The binder covered a surface of a Pirellulaceae acylphosphatase that ran from an arginine-rich helix, across loops bearing valines and tyrosines, to an acidic stretch of strand. It was a nanobody, numbered here sequentially along its chain, as is the target. All structures and binding changes came from a model's prediction of each variant's interface, and none was measured.

Target: MSAPTTAKQYEVYYSGRVQGVGFRANARHISRRYVVTGFVRNLPDGRVHLLAEGEKEHVEQFLADIADSMAGNITAAHQSTAPASGKYVAFSIA

Starting nanobody: QVQLQESGGGLVQAGGSLRLSCAASGRTENTYMMGWFRQAPGKEREFVAAILLSDGSTNYADSVKGRFTISRDNAKNTVYLQMNSLKPEDTAVYYCAAVADGEDGNDDVYWGQGTQVTVSS

This is the structural model for those sequences.
Amino acid sequence: MSAPTTAKQYEVYYSGRVQGVGFRANARHISRRYVVTGFVRNLPDGRVHLLAEGEKEHVEQFLADIADSMAGNITAAHQSTAPASGKYVAFSIA
Amino acid sequence: QVQLQESGGGLVQAGGSLRLSCAASGRTENTYMMGWFRQAPGKEREFVAAILLSDGSTNYADSVKGRFTISRDNAKNTVYLQMNSLKPEDTAVYYCAAVADGEDGNDDVYWGQGTQVTVSS
Repeated sequence: MSAPTTAKQYEVYYSGRVQGVGFRANARHISRRYVVTGFVRNLPDGRVHLLAEGEKEHVEQFLADIADSMAGNITAAHQSTAPASGKYVAFSIA
Repeated sequence: QVQLQESGGGLVQAGGSLRLSCAASGRTENTYMMGWFRQAPGKEREFVAAILLSDGSTNYADSVKGRFTISRDNAKNTVYLQMNSLKPEDTAVYYCAAVADGEDGNDDVYWGQGTQVTVSS
């Protein structure tokens, strides 16, 4: 009865021991369980930058799975949302 | 490589329906997601719908929710886009896309040649 969910873009910056620990490969692996597109990449400042688009609930579960799997490595995550751009075809390591 | 062949496009009056098909062939064993994009004249290509081949989960652009349904036939490596309540704004070339796991963790993306959908008022 509720209105259909809106496709969303989630952008997350992860801090902690997140580079060189398989973070990007893990995120890509997890993405295969969801209809999500976007990217995950290392930043020069040591953070991991992730952008994901899809149905709100799918993207939120995708991000929750990443948080669960990397909980020992993440010290901070800064998240923002926007309407989905619709320009990504896959979820890939950038 | 994966080859994609779209079909089912055409001319239809506003309010009408069309069903697009996309048949995948070739080396399809690593394909995990398929979907539809569209491009109207003078516009950038935009996402329409996608389906995850493992469990059938779907995602739709807001502009088509409630009107379009993506589905698949696992046995035939074919996905469909059922388009109902068509509007002139849906006029575009519709492209099928397939995403496969590539080597070294890269994704391979394959595109069909496109099928024209024209919705007259």

At the outset, D101 and D107 in the binder's CDR3 formed salt bridges with target R28 and R32. Framework residues F37 and W111, with CDR3 residues V99 and V109, gathered around target V89, while CDR2 lay against target R33 to V35, G54 and E55. Each design was made from the template, the best sequence up to that point.

## Design 1: Y32F and A50P

With Y32F in CDR1 and A50P in CDR2, the nanobody ranked worse than the start. Phenylalanine still leaned on target R32 but lacked the hydroxyl to hydrogen-bond with it. Proline pressed closer to target V35, while binder N59 lost touch with V35 and G54. Either the missing bond or a strained CDR2 backbone could have been responsible.

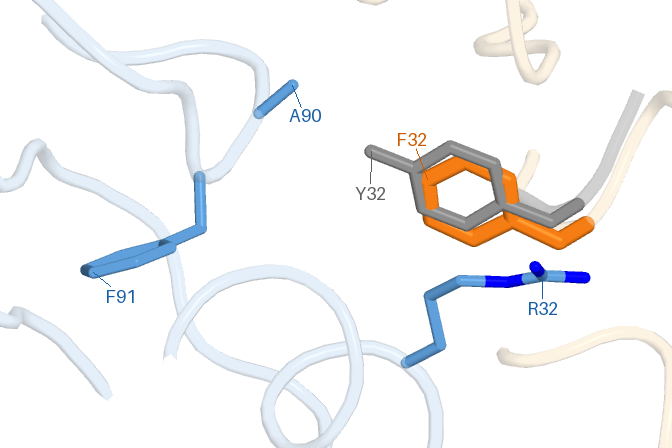
Y32F beside target R32, A90 and F91, with the old side chain gray, the new one orange and target residues blue. Each close-up shows one of several predicted models, with close polar atoms joined by dashes; the description keeps to bonds found in a majority of the models.

## Design 2: N59R and N106Q

N59R in CDR2 and N106Q in CDR3 strengthened predicted binding, and the pair entered the template. N59 had touched target V35 and G54 and hydrogen-bonded to the E55 backbone. The longer, positive arginine lay along all three, formed a salt bridge with target E53, and hydrogen-bonded to T37 and the E53 backbone. Binder Q106 simply preserved a backbone hydrogen bond to target R28, so the arginine seemed the likelier contributor, though it was never tested alone.

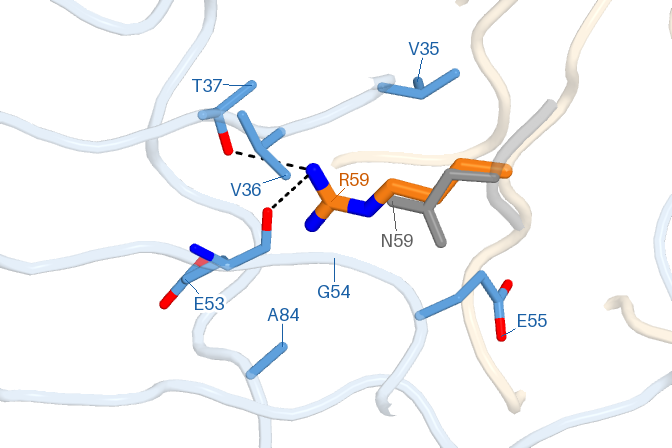
N59R with target V35, T37, E53, G54 and E55.

## Design 3: G105D and D108I

The CDR3 mutations G105D and D108I ranked better, and both were carried forward. Glycine had offered target R28 only a backbone hydrogen bond. Aspartate kept it, rested against the arginine and added a salt bridge, a plausible source of the gain. Binder position 108 had no lasting contact before or after, although an indirect effect on the loop remained possible.

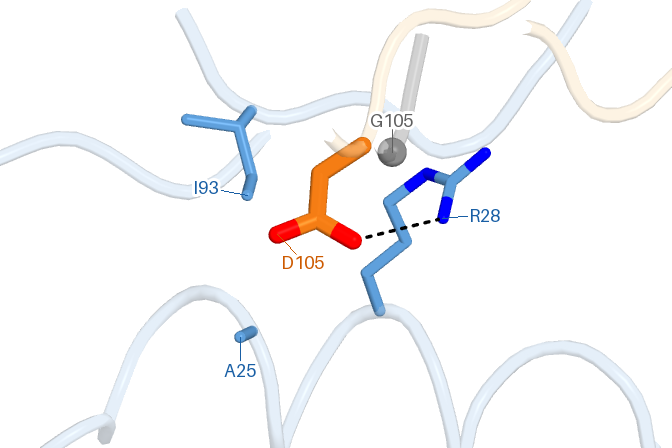
G105D with target A25, R28 and I93.

## Design 4: S57W and D107W

S57W in CDR2 and D107W in CDR3 made the nanobody far less likely to bind, by the model. Binder S57 had only grazed target V35, whereas D107 had paired with target R28 and R32, touched A90 and hydrogen-bonded to S92. The variant could not be placed reliably, so its contacts were unknown. A bulky, uncharged indole may have fitted poorly beside the two arginines.

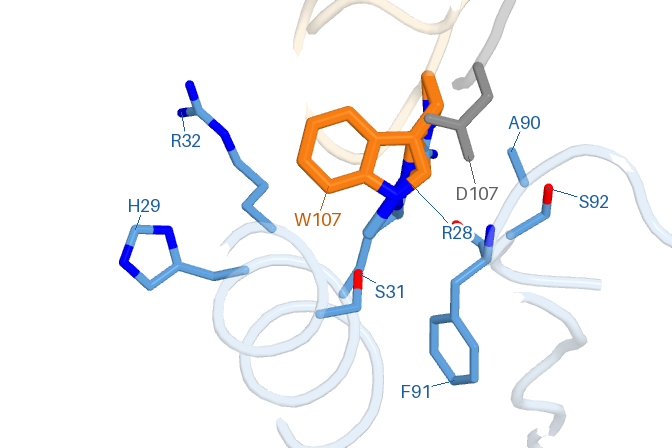
D107W with target R28, R32, A90 and S92.

## Design 5: D107W and V109F

Combining D107W with V109F, also in CDR3, ranked far worse than the template. Again no dependable complex emerged. Binder V109 had sat against target V89, where phenylalanine may have been too large. The shared tryptophan cast suspicion on bulk at position 107 without clearing either partner mutation.

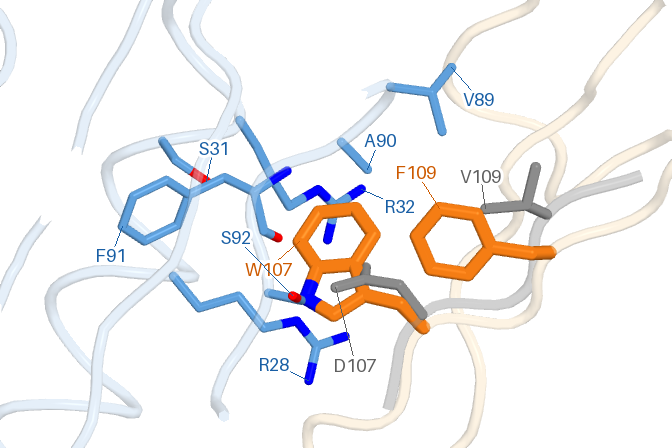
D107W and V109F with target R28, R32, V89 and S92.

## Design 6: L52F

L52F alone, in CDR2, was predicted to diminish binding sharply. Leucine had nestled against target Y34 and V35, and with phenylalanine the model found no convincing arrangement. Since both side chains are hydrophobic, the ring's size and rigid shape were the probable difficulty.

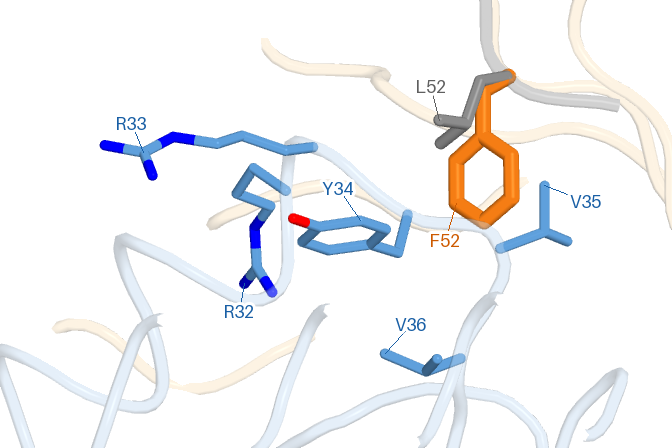
L52F, laid onto the template's pose, with target R33, Y34 and V35.

## Design 7: S54R

S54R in CDR2 left predicted binding about the same, and the template stood. Serine had made no steady contact, and arginine merely brushed target R32 and R33. The position apparently lay far enough toward the rim for an added like charge to matter little.

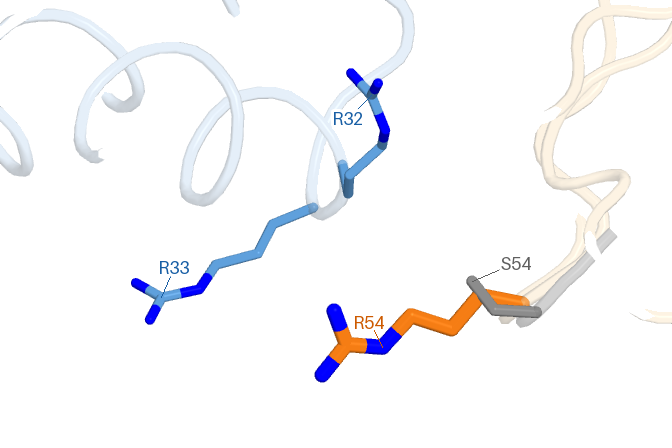
S54R with target R32 and R33.

## Design 8: S57V and Q106W

Predicted binding was far weaker with S57V in CDR2 and Q106W in CDR3. Serine had skimmed target V35, and the glutamine's backbone had hydrogen-bonded to target R28. These modest contacts did not explain so large a fall, and the variant's placement was too uncertain to interpret.

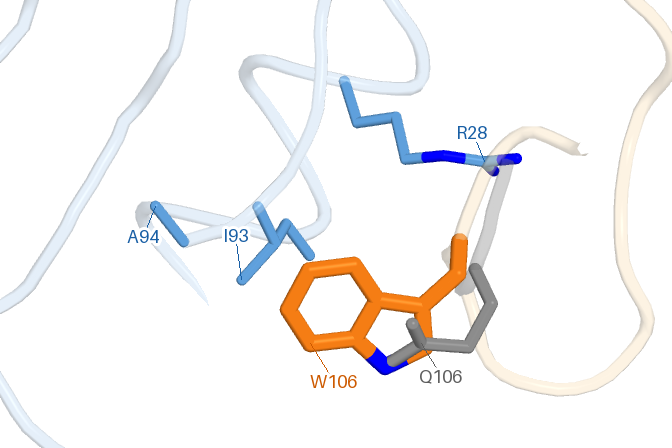
Q106W with target R28, I93 and A94.

## Design 9: D107T

The single CDR3 mutation D107T was predicted to boost binding and joined the template. Threonine gave up the salt bridges to target R28 and R32, instead hydrogen-bonding to R28 and the F91 backbone and resting on S92. Elsewhere, binder M33, F37 and D101 gained contact with target V35, Y88 and R32, respectively, while binder Y32 and D62 lost hydrogen bonds and V99 left target V89. A compact polar residue may have seated the interface well enough to outweigh the lost charge pairing.

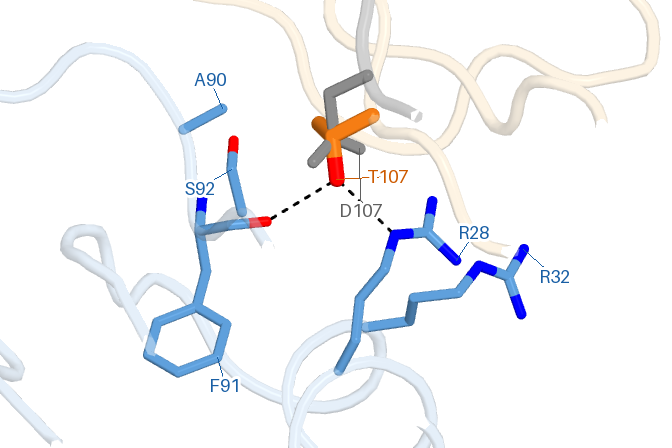
D107T with target R28, R32, F91 and S92.

## Design 10: L52M and R59V

The CDR2 pair L52M and R59V ranked far worse. Methionine stayed on target Y34, exchanging R33 for R32 and V35. Valine reached only target V35, forfeiting the arginine's salt bridge to E53, its hydrogen bonds and its contact along the acidic strand. That loss was the more likely cause.

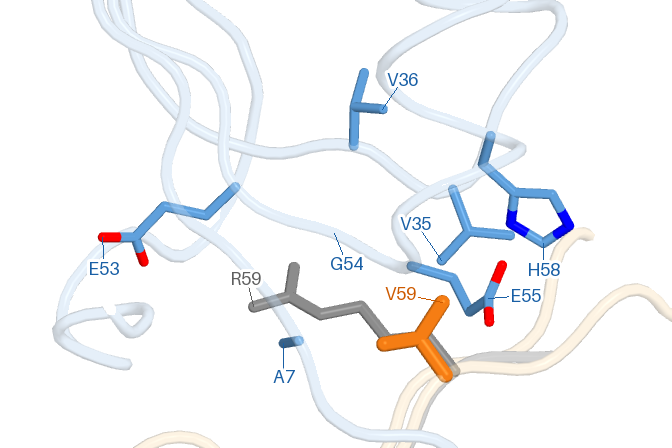
R59V with target V35, E53, G54 and E55.

## Design 11: T58Q and D101Y

T58Q in CDR2 and D101Y in CDR3 weakened predicted binding. Either residue at binder position 58 made only glancing contact with target V35, E55 and H58. Tyrosine still lay against target R32 but could not replace the aspartate's salt bridges to R28 and R32, suggesting that negative charge was useful at 101.

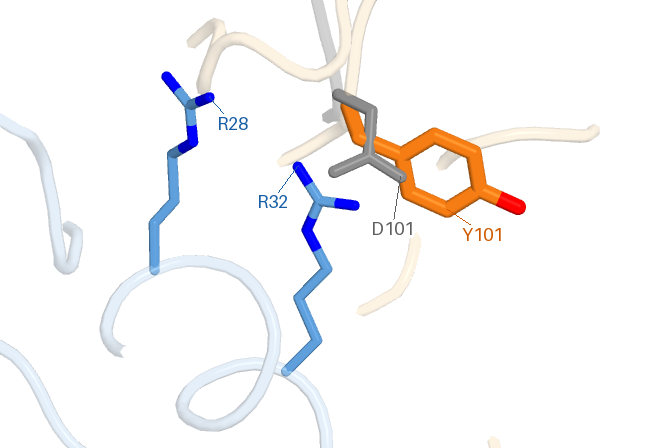
D101Y with target R28 and R32.

## Design 12: D105G and T107D

D105G and T107D, which restored starting residues in CDR3, ranked far worse. Glycine kept the backbone hydrogen bond to target R28, by then the only steady contact of binder D105. Aspartate at 107 recovered its salt bridges but lost the bond to the target's F91 backbone. As in design 9, additional charge pairs did not mean a better rank, though the glycine may have shared in the decline.

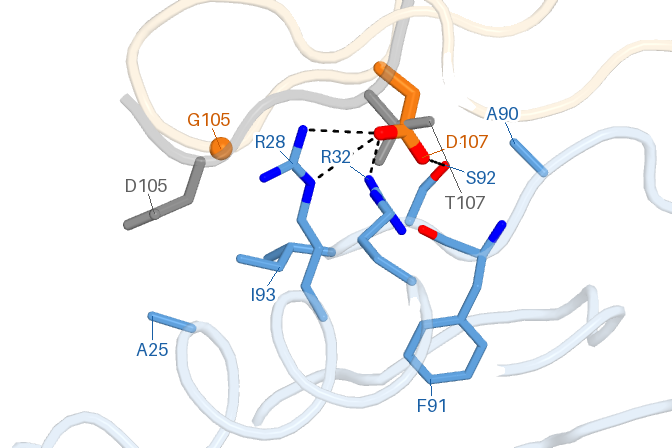
T107D and D105G with target R28, R32, F91 and S92.

## Design 13: A97F and T107Q

With A97F and T107Q in CDR3, the model judged binding much less likely. Phenylalanine made fuller contact with target V89 than alanine had. Glutamine retained the contacts with target F91 and S92 but lost threonine's hydrogen bond to R28. That loss or crowding around V89 may have contributed, but the contacts did not fully explain the drop.

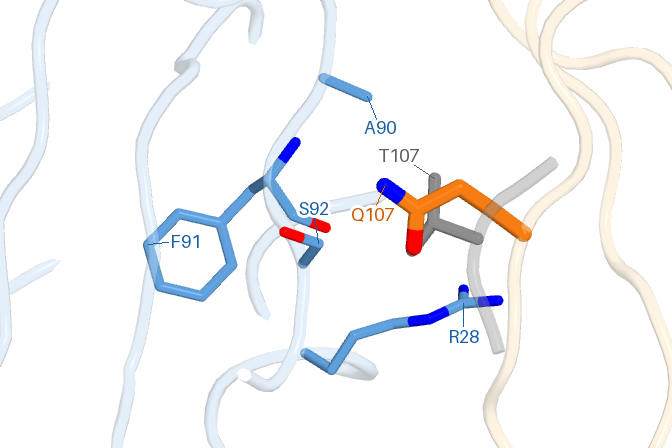
T107Q with target R28, F91 and S92.

## Design 14: T58V and G102L

T58V in CDR2 and G102L in CDR3 were predicted to diminish binding. Both positions stayed at the fringe, the first near target V35 and the second near target R28. Contacts elsewhere shifted both ways: binder Y32 regained its hydrogen bond to target R32, for example, while binder M33 left target V35. No clear cause emerged.

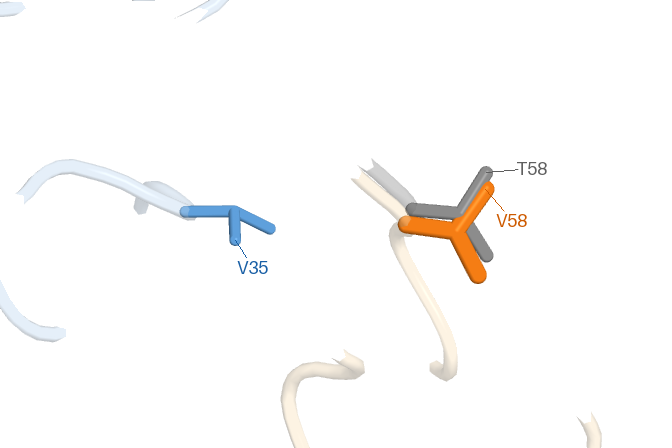
T58V with target V35.

## Design 15: Y32N and D105T

Y32N in CDR1 together with D105T in CDR3 ranked worse. Asparagine scarcely reached target R32, on which the tyrosine had rested. Threonine touched target A25, but the backbones of binder residues 105 and 106 both lost their hydrogen bonds to target R28. Either mutation could have loosened the hold on the helix.

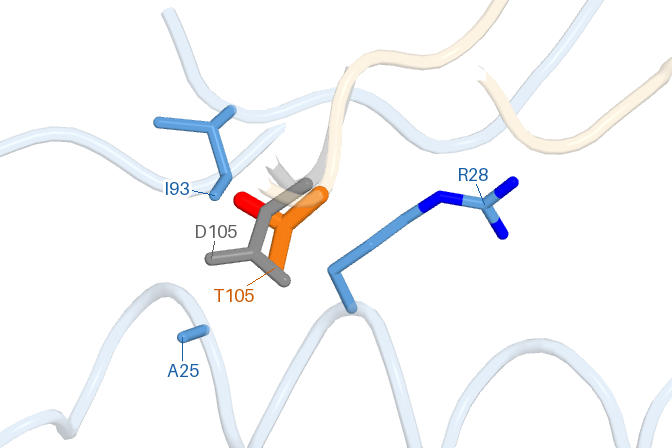
D105T with target A25, R28 and I93.

## Design 16: R59K and D105L

R59K in CDR2 and D105L in CDR3 gave much weaker predicted binding. Lysine kept the positive charge yet touched only target V35 and G54, without the bonds to E53 and T37, which may require arginine's branched guanidinium group. Leucine traded the backbone bond to target R28 for nonpolar contact with A25 and I93. Binder F37 and F47 also parted from target Y88 and G86, so the losses extended beyond the mutated sites.

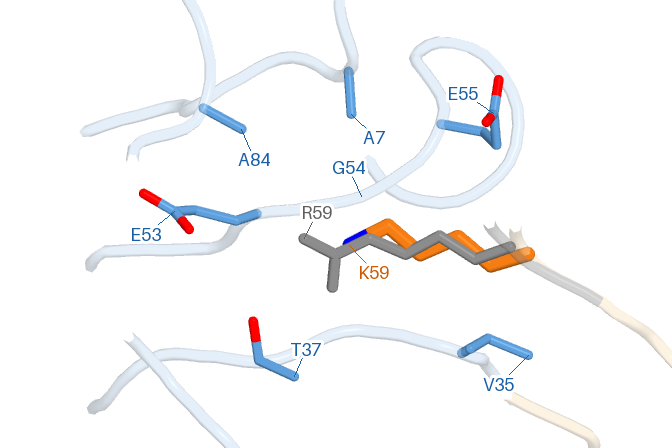
R59K with target V35, T37, E53 and G54.

## The resulting interface

Design 9 was the best overall. It carried N59R, G105D, N106Q, D107T and D108I, ranked far better than the start, and had a confidently predicted interface.

Final nanobody: QVQLQESGGGLVQAGGSLRLSCAASGRTENTYMMGWFRQAPGKEREFVAAILLSDGSTRYADSVKGRFTISRDNAKNTVYLQMNSLKPEDTAVYYCAAVADGEDDQTIVYWGQGTQVTVSS

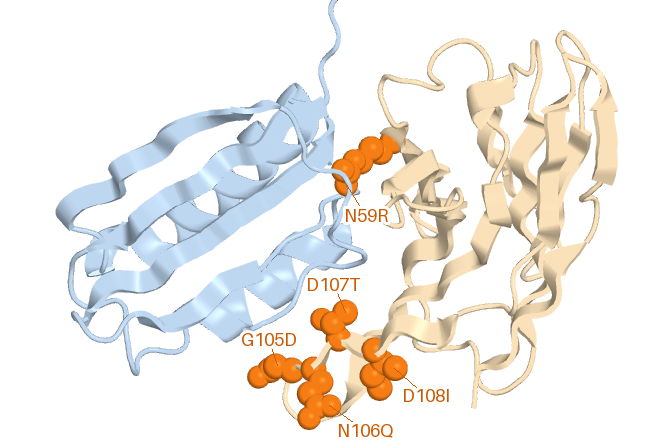
The final complex, with the target pale blue, the binder pale orange and side chains that differ from the start as orange spheres.

The predictions favored a binder that met each part of this surface with matching chemistry. Toward the target's acidic strand, they favored arginine at 59. Toward target R28 and R32, they favored aspartate at 101, tyrosine at 32, and aspartate and glutamine at 105 and 106 with their backbones bonded to R28. The clearest preference, shown by a single mutation, was for threonine over aspartate at 107, beside the target's F91 backbone. Binder F37, V109 and W111 supplied a hydrophobic surround for target V89, with F47 against target G86, although these positions were largely untested.

The predictions disfavored phenylalanine in place of leucine at 52. With less certainty, because the mutations came in pairs, they also argued against replacing R59, even with lysine, removing the charge at 101 or 105, and adding large aromatic side chains to CDR3.